Student: The target is the Helicobacter RNA-binding protein KhpA: MVEKFLETYVKKIVASPDKVSIRSSQGDGVRLLDVFVSVDDMGRVIGKDGRMIVSLKTFVSGCKAKDGMTYKITVHPCE

The starting antibody Fv, numbered sequentially along each chain, is: VH: EVQLVESGGGLVQPGGSLRLSCVASGFTFSNNEMNWVRQAPGKGLEWLSYISSSGGRIYYADSVKGRFTISRDNAKNSMYLQMNSLRAEDTAVYYCVRLFTLTIDDDGWYDENSWGQGTLVTVSS VL: DIVMTQSPLSLPVTPGEPASISCRSSQSLLNGDLNLLDWYLQKPGQSPQLLIYLASNRASGVPDRFSGSGSGTDFTLKISRVEAEDVGVYYCMQLYNLYTFGQGTRLEIK

Folding the sequences together gives this model.
């Protein structure tokens, strides 16, 4: 569920939304969200003005406020 | 705790071959891109090769292109470097490295970076 | 290819004094508002450790006496007050197109 919302959000930000995927896992009380984007979109996730990083931070904080779990997003280039 | 452990170094003659291994733990290896970096004795760091999380995207430094082959086995949490046609200038400590991983949490964002302890390769005639 | 040039290559420092290390790239490392430049310290007998990422952000556990600045092609690592534990070789690394390290700056106590 969180994965689907994050996927939809990231797809709106990137230039190649068809290459976006999310893998989730959980360990040590932390929910891990591994976000895969195109190589070219890695620069967009880092952000020209940092807005994508700020948006992802806000997303993580919102998820924690809603369900009390700690979330961590890690961004990777897709294949 | 993240650990990267290199092995397979040793003494080899010019023109010979070696295969280095790196075993990873403490993170989801199959989701992470990986790199090899080397350091000749008394010299600086040199990036050698990159491999994407699935192995589908691979890059090499010009100094090793055509002679070295990076690979990975995600089921074994392992990365490899096959080194062929070795030369004296390949003598170095070889590091298994996670060089850049953008991570965001509720405190901010940061670059997760991990280095192994290295394995020594000596190429001597 | 992006060439990374550090100066000085050797930096003897008296304990308690400031130190400054310069790193220059052959092309701009700016991607949007972020400079794709990291700094590493390799202490004697150890693997390199990340000090500063993306030009100005201190890595976890790095003392606040370390700071990074600069933009585009010219970057500086500063240590406000050098301590004995700061001895080692400092490297800048570009991450704009794959990875390239500078030659290193050896910081020593004189």
């Amino acid at each position: 569920m969180v994965e689907k919302f994050l996927e939809t959000y990231v797809k709106k930000i990137v230039a190649s939304p068809d290459k976006v995927s999310i893998r989730s896992s959980q360990g040590d009380g932390v929910r891990l969200l591994d976000v895969f984007v195109s190589v070219d979109d890695m620069g967009r996730v880092i952000g020209k003005d940092g807005r994508m990083i700020v948006s992802l931070k806000t997303f993580v904080s919102g998820c924690k406020a809603k369900d009390g779990m700690t979330y961590k997003i890690t961004v990777h280039p897709c294949e | 705790e993240v650990q990267l452990v290199e092995s397979g170094g040793g003494l080899v003659q010019p023109g010979g071959s070696l295969r280095l291994s790196c075993v990873a733990s403490g993170f989801t290896f199959s989701n992470n891109e990986m790199n090899w970096v080397r350091q000749a004795p008394g010299k600086g760091l040199e990036w050698l090769s990159y491999i994407s999380s699935s192995g589908g995207r691979i890059y090499y430094a010009d100094s090793v292109k055509g002679r070295f082959t990076i690979s990975r086995d995600n089921a074994k949490n392992s990365m490899y470097l096959q080194m062929n046609s070795l030369r004296a200038e390949d003598t170095a400590v070889y590091y298994c490295v996670r060089l850049f991983t953008l991570t965001i949490d509720d405190d901010g964002w940061y670059d997760e970076n991990s280095w192994g302890q290295g394995t020594l390769v000596t190429v001597s005639s | 290819d992006i060439v990374m040039t550090q100066s000085p290559l050797s930096l003897p420092v008296t304990p308690g004094e400031p130190a400054s290390i310069s790193c220059r790239s052959s092309q701009s490392l700016l991607n949007g508002d972020l400079n794709l430049l990291d700094w590493y310290l390799q202490k004697p007998g150890q693997s390199p450790q990340l000090l500063i990422y993306l030009a100005s952000n201190r890595a976890s556990g790095v003392p606040d006496r370390f700071s990074g600045s600069g933009s585009g092609t010219d970057f500086t690592l500063k240590i406000s007050r050098v301590e004995a534990e700061d001895v080692g070789v400092y490297y800048c690394m570009q991450l704009y197109n794959l990875y390239t390290f500078g030659q290193g700056t050896r910081l020593e106590i004189k």

Tutor: Every structure here, and every gain, loss or tie, is computed rather than measured.

Student: Heavy-chain G56 hydrogen-bonds through its backbone to target E79. How does G to R at position 56 affect binding?

Tutor: Neutral, by prediction, so the parent stays. Arginine only grazes E79, suggesting no useful charge pair forms.

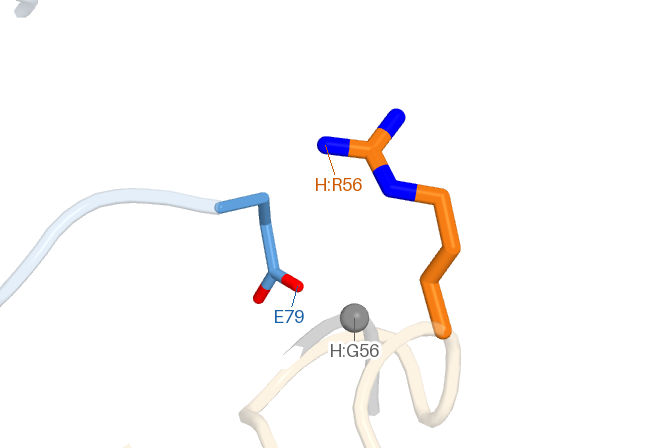
Heavy-chain G to R at position 56 near target E79, with old side chains gray, new ones orange and target residues blue. Dashes in these pictures mark polar contacts in a single prediction; a bond that most other predictions lack is treated as absent in the text.

Student: Heavy-chain I104 touches target L56 and K57 and pairs backbones with I73. Light-chain D33 touches target D49 and pairs backbones with K48. How do I to L at position 104 and D to E at position 33 alter recognition?

Tutor: Predicted recognition worsens. Leucine keeps its contacts and adds target I53, while glutamate rests against K48 without the backbone bond. Either mutation could be responsible.

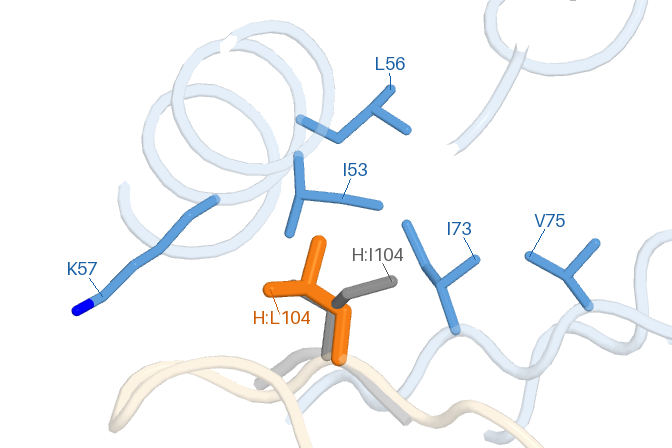
Heavy-chain I to L at position 104, with target I53, L56, K57 and I73.

Student: Heavy-chain L102 touches target I46 and V75, and heavy-chain Y110 hydrogen-bonds to target K72. L to M at position 102 with Y to E at position 110: gain, loss, or wash?

Tutor: A large predicted loss. Methionine keeps the backbone bond to V75 but not the packing, and glutamate hardly reaches K72. Both losses may matter.

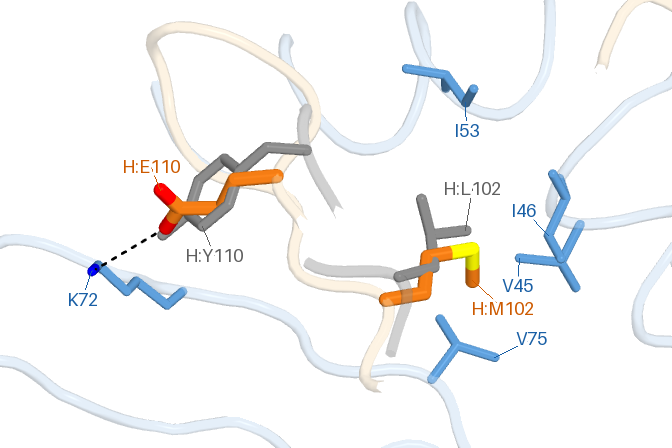
Heavy-chain L to M at position 102 and Y to E at position 110, with target I46, K72 and V75.

Student: Heavy-chain N32 grazes target H76, and light-chain L34 touches target I46. Would N to M at position 32 and L to M at position 34 tighten or loosen the grip?

Tutor: Likely neither, as modelled. The methionines add packing against target H76 and G47, perhaps offset by lost hydrogen bonds to E79 and K72. The parent stays.

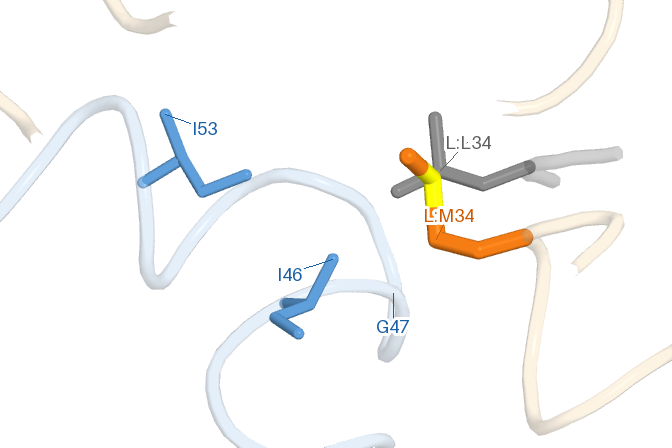
Light-chain L to M at position 34, with target I46 and G47.

Student: Light-chain L34 touches target I46, while light-chain L36 has no stable partner. Would L to I at position 34 with L to F at position 36 improve our hit?

Tutor: Yes, a predicted improvement, and this mutant becomes the parent. Isoleucine meets target G43 and I46, and phenylalanine reaches M42 and G43. Glycine leaves room on a helix for nonpolar groups to approach, which may explain the pair's benefit.

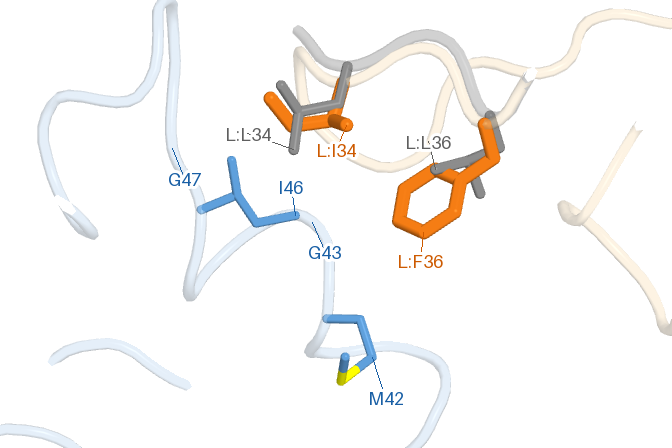
Light-chain L to I at position 34 and L to F at position 36 near target M42, G43 and I46, with the old binder overlaid on the new pose.

Student: Heavy-chain R57 bonds to the backbone of target C78, and heavy-chain L102 touches target I46, I53 and V75. What's the effect of R to S at position 57 with L to F at position 102?

Tutor: Negative, by prediction. Serine bonds to target E79 instead, and phenylalanine loses the V75 packing. The ring may fit awkwardly, though its effect isn't isolated.

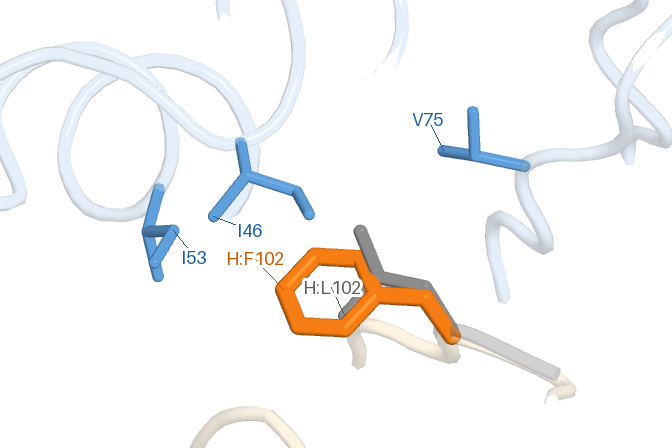
Heavy-chain L to F at position 102, with target I46, I53 and V75.

Student: Heavy-chain L102 has those same contacts, and light-chain L54 skims target I46. How do L to S at position 102 and L to E at position 54 alter recognition?

Tutor: Predicted recognition worsens sharply. The mutant can't be placed reliably, so its contacts are unknown. Removing one nonpolar side chain and putting a charge near I46 plausibly undermines a hydrophobic patch.

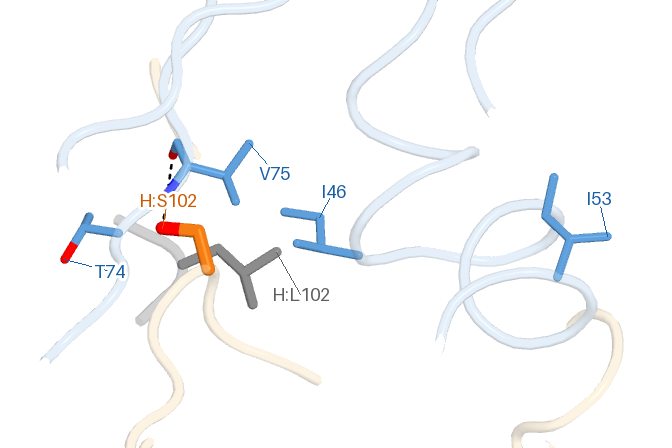
Heavy-chain L to S at position 102, with target I46, I53 and V75.

Student: Heavy-chain S52 hydrogen-bonds to target E79, and light-chain I34 touches target G43 and I46. S to M at position 52 with I to L at position 34: gain, loss, or wash?

Tutor: A computed loss. Methionine lies against target C78, several hydrogen bonds from its loop to E79 vanish, and leucine trades G43 for G47. Either change could cost.

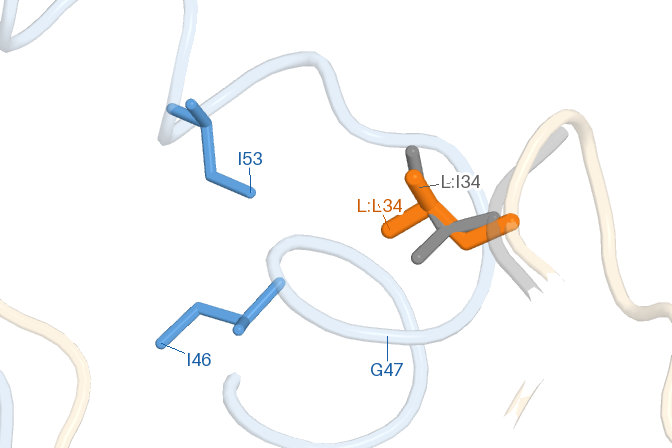
Light-chain I to L at position 34 near target I46 and G47, with the old binder overlaid on the new pose.

Student: Heavy-chain R57 bonds to target C78. Heavy-chain D106 forms a salt bridge with target K64 and a backbone bond to K57. Would R to Y at position 57 and D to S at position 106 tighten or loosen the grip?

Tutor: Loosen it greatly, the predictions say. Tyrosine rests on target E79, while serine only brushes the helix around K57. Losing the charge pair is a likely contributor.

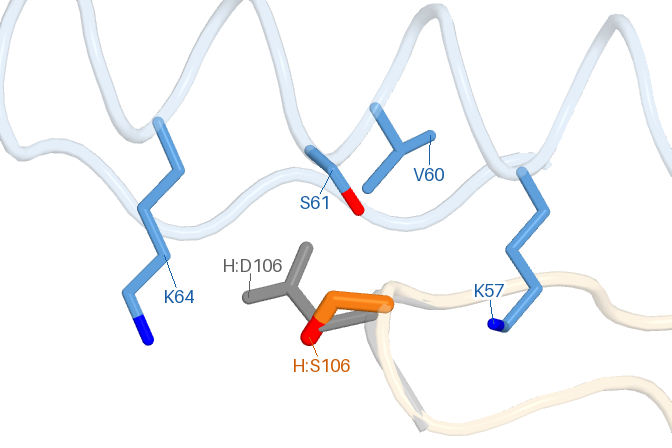
Heavy-chain D to S at position 106, with target K57, S61 and K64.

Student: Heavy-chain L102 sits against target I46, I53 and V75. Would L to Y at position 102 alone improve our hit?

Tutor: No, a large predicted setback. Tyrosine keeps I46 and V75 and bonds to the I46 backbone, but loses I53. Heavy-chain I104 also stops packing against target I73, so in this parent the ring may unsettle its neighbours.

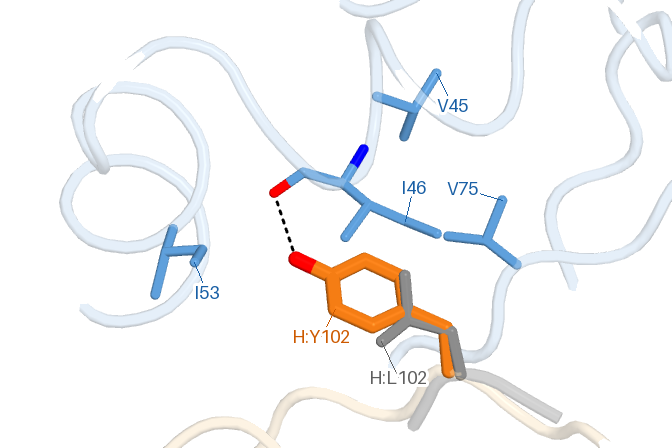
Heavy-chain L to Y at position 102, with target I46, I53 and V75.

Student: Heavy-chain T103 touches target K72 and hydrogen-bonds to T74. Light-chain N31 grazes target V39, D40 and G43. What's the effect of T to Q at position 103 with N to L at position 31?

Tutor: Negative, as computed. Glutamine keeps T74 but loses K72, and leucine finds no lasting partner. Light-chain I34 and F36 also lose contacts, suggesting their loop shifts.

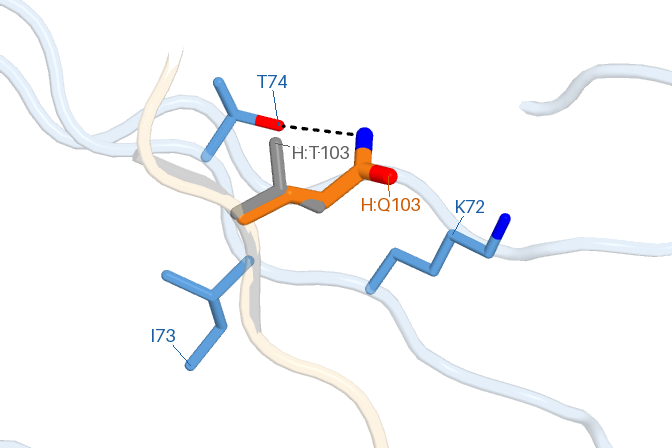
Heavy-chain T to Q at position 103, with target K72 and T74.

Student: Heavy-chain I104 nestles among target I53, L56, K57 and I73. How does I to L at position 104 alone alter recognition?

Tutor: Predicted recognition worsens greatly. Leucine retains the backbone bond to I73 but packs only against L56. Since the two side chains are the same size, isoleucine's branching probably suits this site.

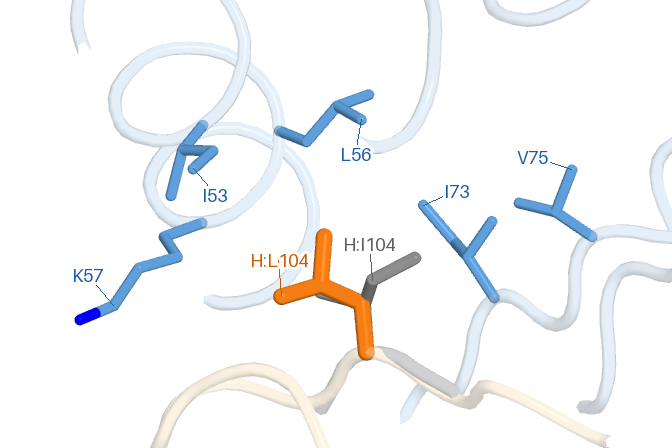
Heavy-chain I to L at position 104, with target I53, L56, K57 and I73.

Student: Light-chain G32 makes no consistent contact. G to A at position 32: gain, loss, or wash?

Tutor: A predicted gain, and the new parent. Alanine meets target G43 and R44, its methyl group probably filling a small gap beside the helix.

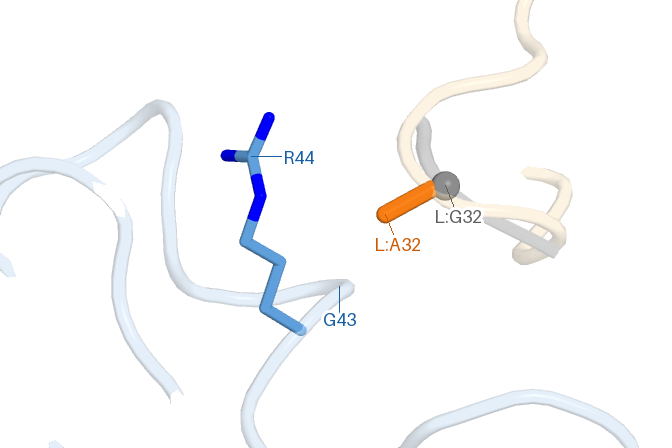
Light-chain G to A at position 32, with target G43 and R44.

Student: Heavy-chain Y110 now just grazes target K72, while light-chain A32 touches target G43 and R44. Would Y to I at position 110 and A to G at position 32 tighten or loosen the grip?

Tutor: Loosen it markedly, as modelled. Neither new residue holds a contact, and heavy-chain L102 loses target M42 and I53. Removing the helpful methyl probably explains part of it.

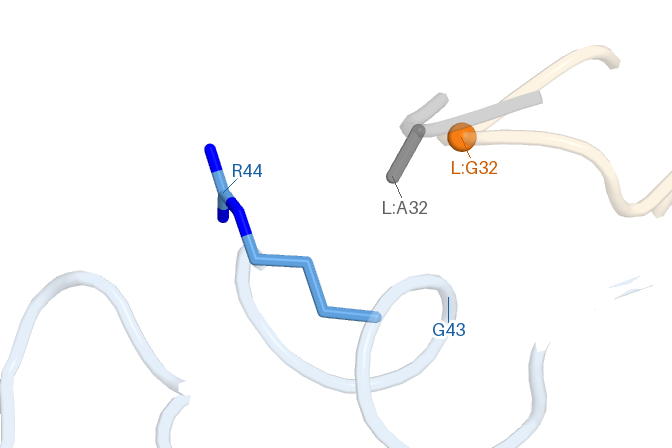
Light-chain A to G at position 32, with target G43 and R44.

Student: Heavy-chain S54 has no stable partner in this parent. Would S to R at position 54 improve our hit?

Tutor: No, it's predicted to be a lateral change, so the parent stays. Arginine gains packing and a backbone bond with target E79 but approaches target R23, whose like charge may cancel the benefit.

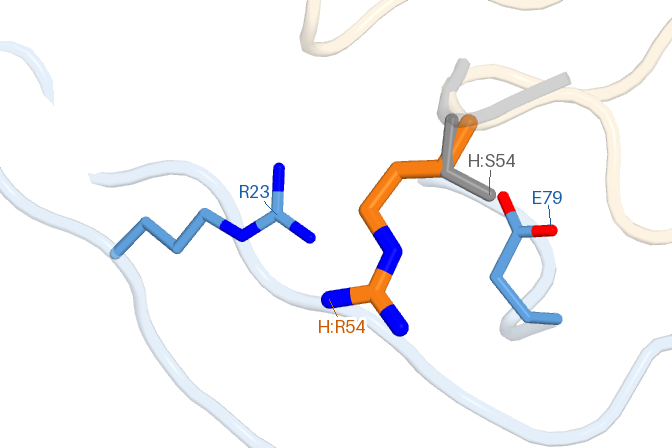
Heavy-chain S to R at position 54, with target R23 and E79.

Student: Heavy-chain E112 forms a salt bridge with target K72. What's the effect of E to G at position 112?

Tutor: Strongly negative, by prediction. The bridge disappears, and heavy-chain L102 and light-chain A32 lose packing. Beyond removing a charge, glycine may make the loop too flexible.

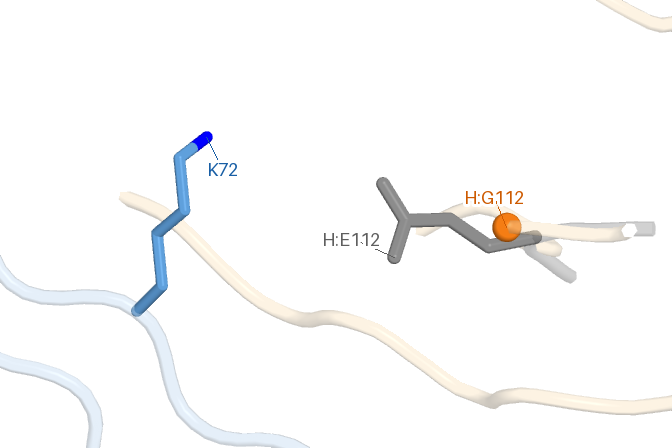
Heavy-chain E to G at position 112, with target K72.

Student: Heavy-chain I104 contacts target I53, L56, K57 and I73, and heavy-chain D106 touches target S61 and pairs with K64. How do I to F at position 104 and D to Q at position 106 alter recognition?

Tutor: Modelled recognition is far worse. Phenylalanine loses I53 and L56, and neutral glutamine can't keep the salt bridge. Both shape and charge may contribute.

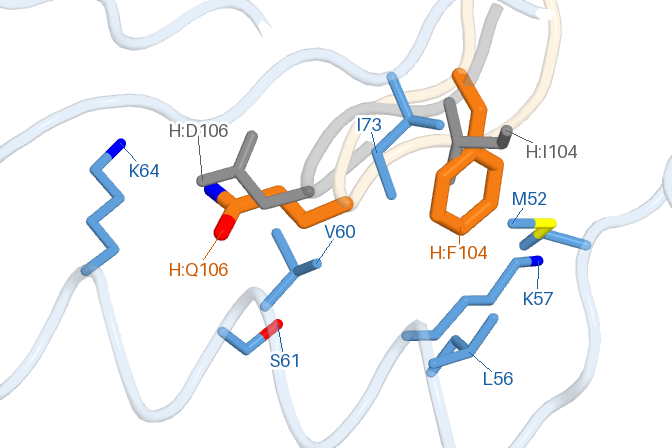
Heavy-chain I to F at position 104 and D to Q at position 106, with target L56, K57, K64 and I73.

Student: Heavy-chain L102 touches target M42, I46, I53 and V75, and light-chain I34 touches target G43 and I46. L to Y at position 102 with I to V at position 34: gain, loss, or wash?

Tutor: A predicted gain, and both mutations are kept. Tyrosine packs against M42 and I46 and retains the backbone bond to V75, while valine adds target G47. Heavy-chain F100 gains target V39 and P77, and heavy-chain T101 gains target H76, although the salt bridge to K72 goes. Tyrosine alone fares badly in an earlier parent, so perhaps the smaller valine makes room, but light-chain A32 also differs between them.

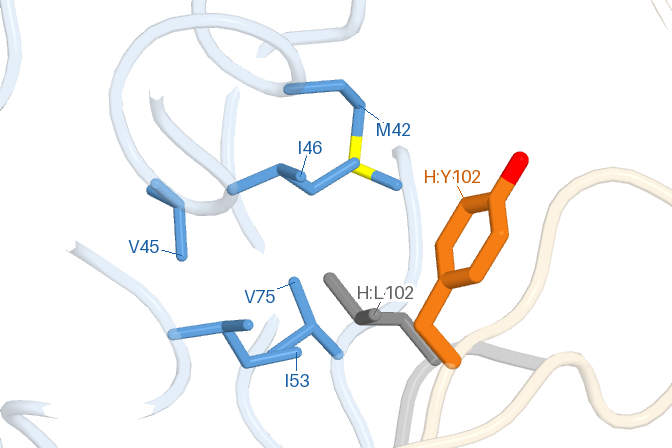
Heavy-chain L to Y at position 102, with target M42, I46 and V75.

Student: Which design is best overall?

Tutor: That mutant, predicted to be far better than the start, with a confidently modelled interface. It carries heavy-chain Y102 and light-chain A32, V34 and F36: VH: EVQLVESGGGLVQPGGSLRLSCVASGFTFSNNEMNWVRQAPGKGLEWLSYISSSGGRIYYADSVKGRFTISRDNAKNSMYLQMNSLRAEDTAVYYCVRLFTYTIDDDGWYDENSWGQGTLVTVSS VL: DIVMTQSPLSLPVTPGEPASISCRSSQSLLNADVNFLDWYLQKPGQSPQLLIYLASNRASGVPDRFSGSGSGTDFTLKISRVEAEDVGVYYCMQLYNLYTFGQGTRLEIK

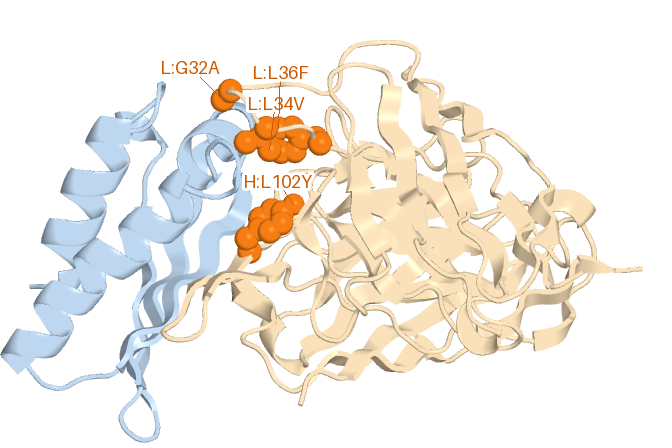
The final complex, with the target pale blue, the binder pale orange and side chains that differ from the start as orange spheres.

Student: What does this target want from a binder?

Tutor: The predictions favor a heavy-chain loop whose positions 102 and 104 pair backbones with target V75 and I73. They prefer isoleucine at 104, and at 102 either leucine or, alongside light-chain A32 and V34, tyrosine. Around that core, heavy-chain D106 offers an acid to target K64, and heavy-chain N31 hydrogen-bonds to target R23 and D34.

On the light chain, they favor nonpolar cover for the target helix around G43 and I46: alanine at 32, a compact branched residue at 34 and phenylalanine at 36.

They argue against heavy-chain leucine at 104 and glycine at 112, even though the latter position's salt bridge seems dispensable. Less certainly, because the mutations come in pairs, they disfavor serine, methionine or phenylalanine at heavy-chain 102, neutralising 106 and replacing Y110. Extra arginines near target E79 bring no expected benefit.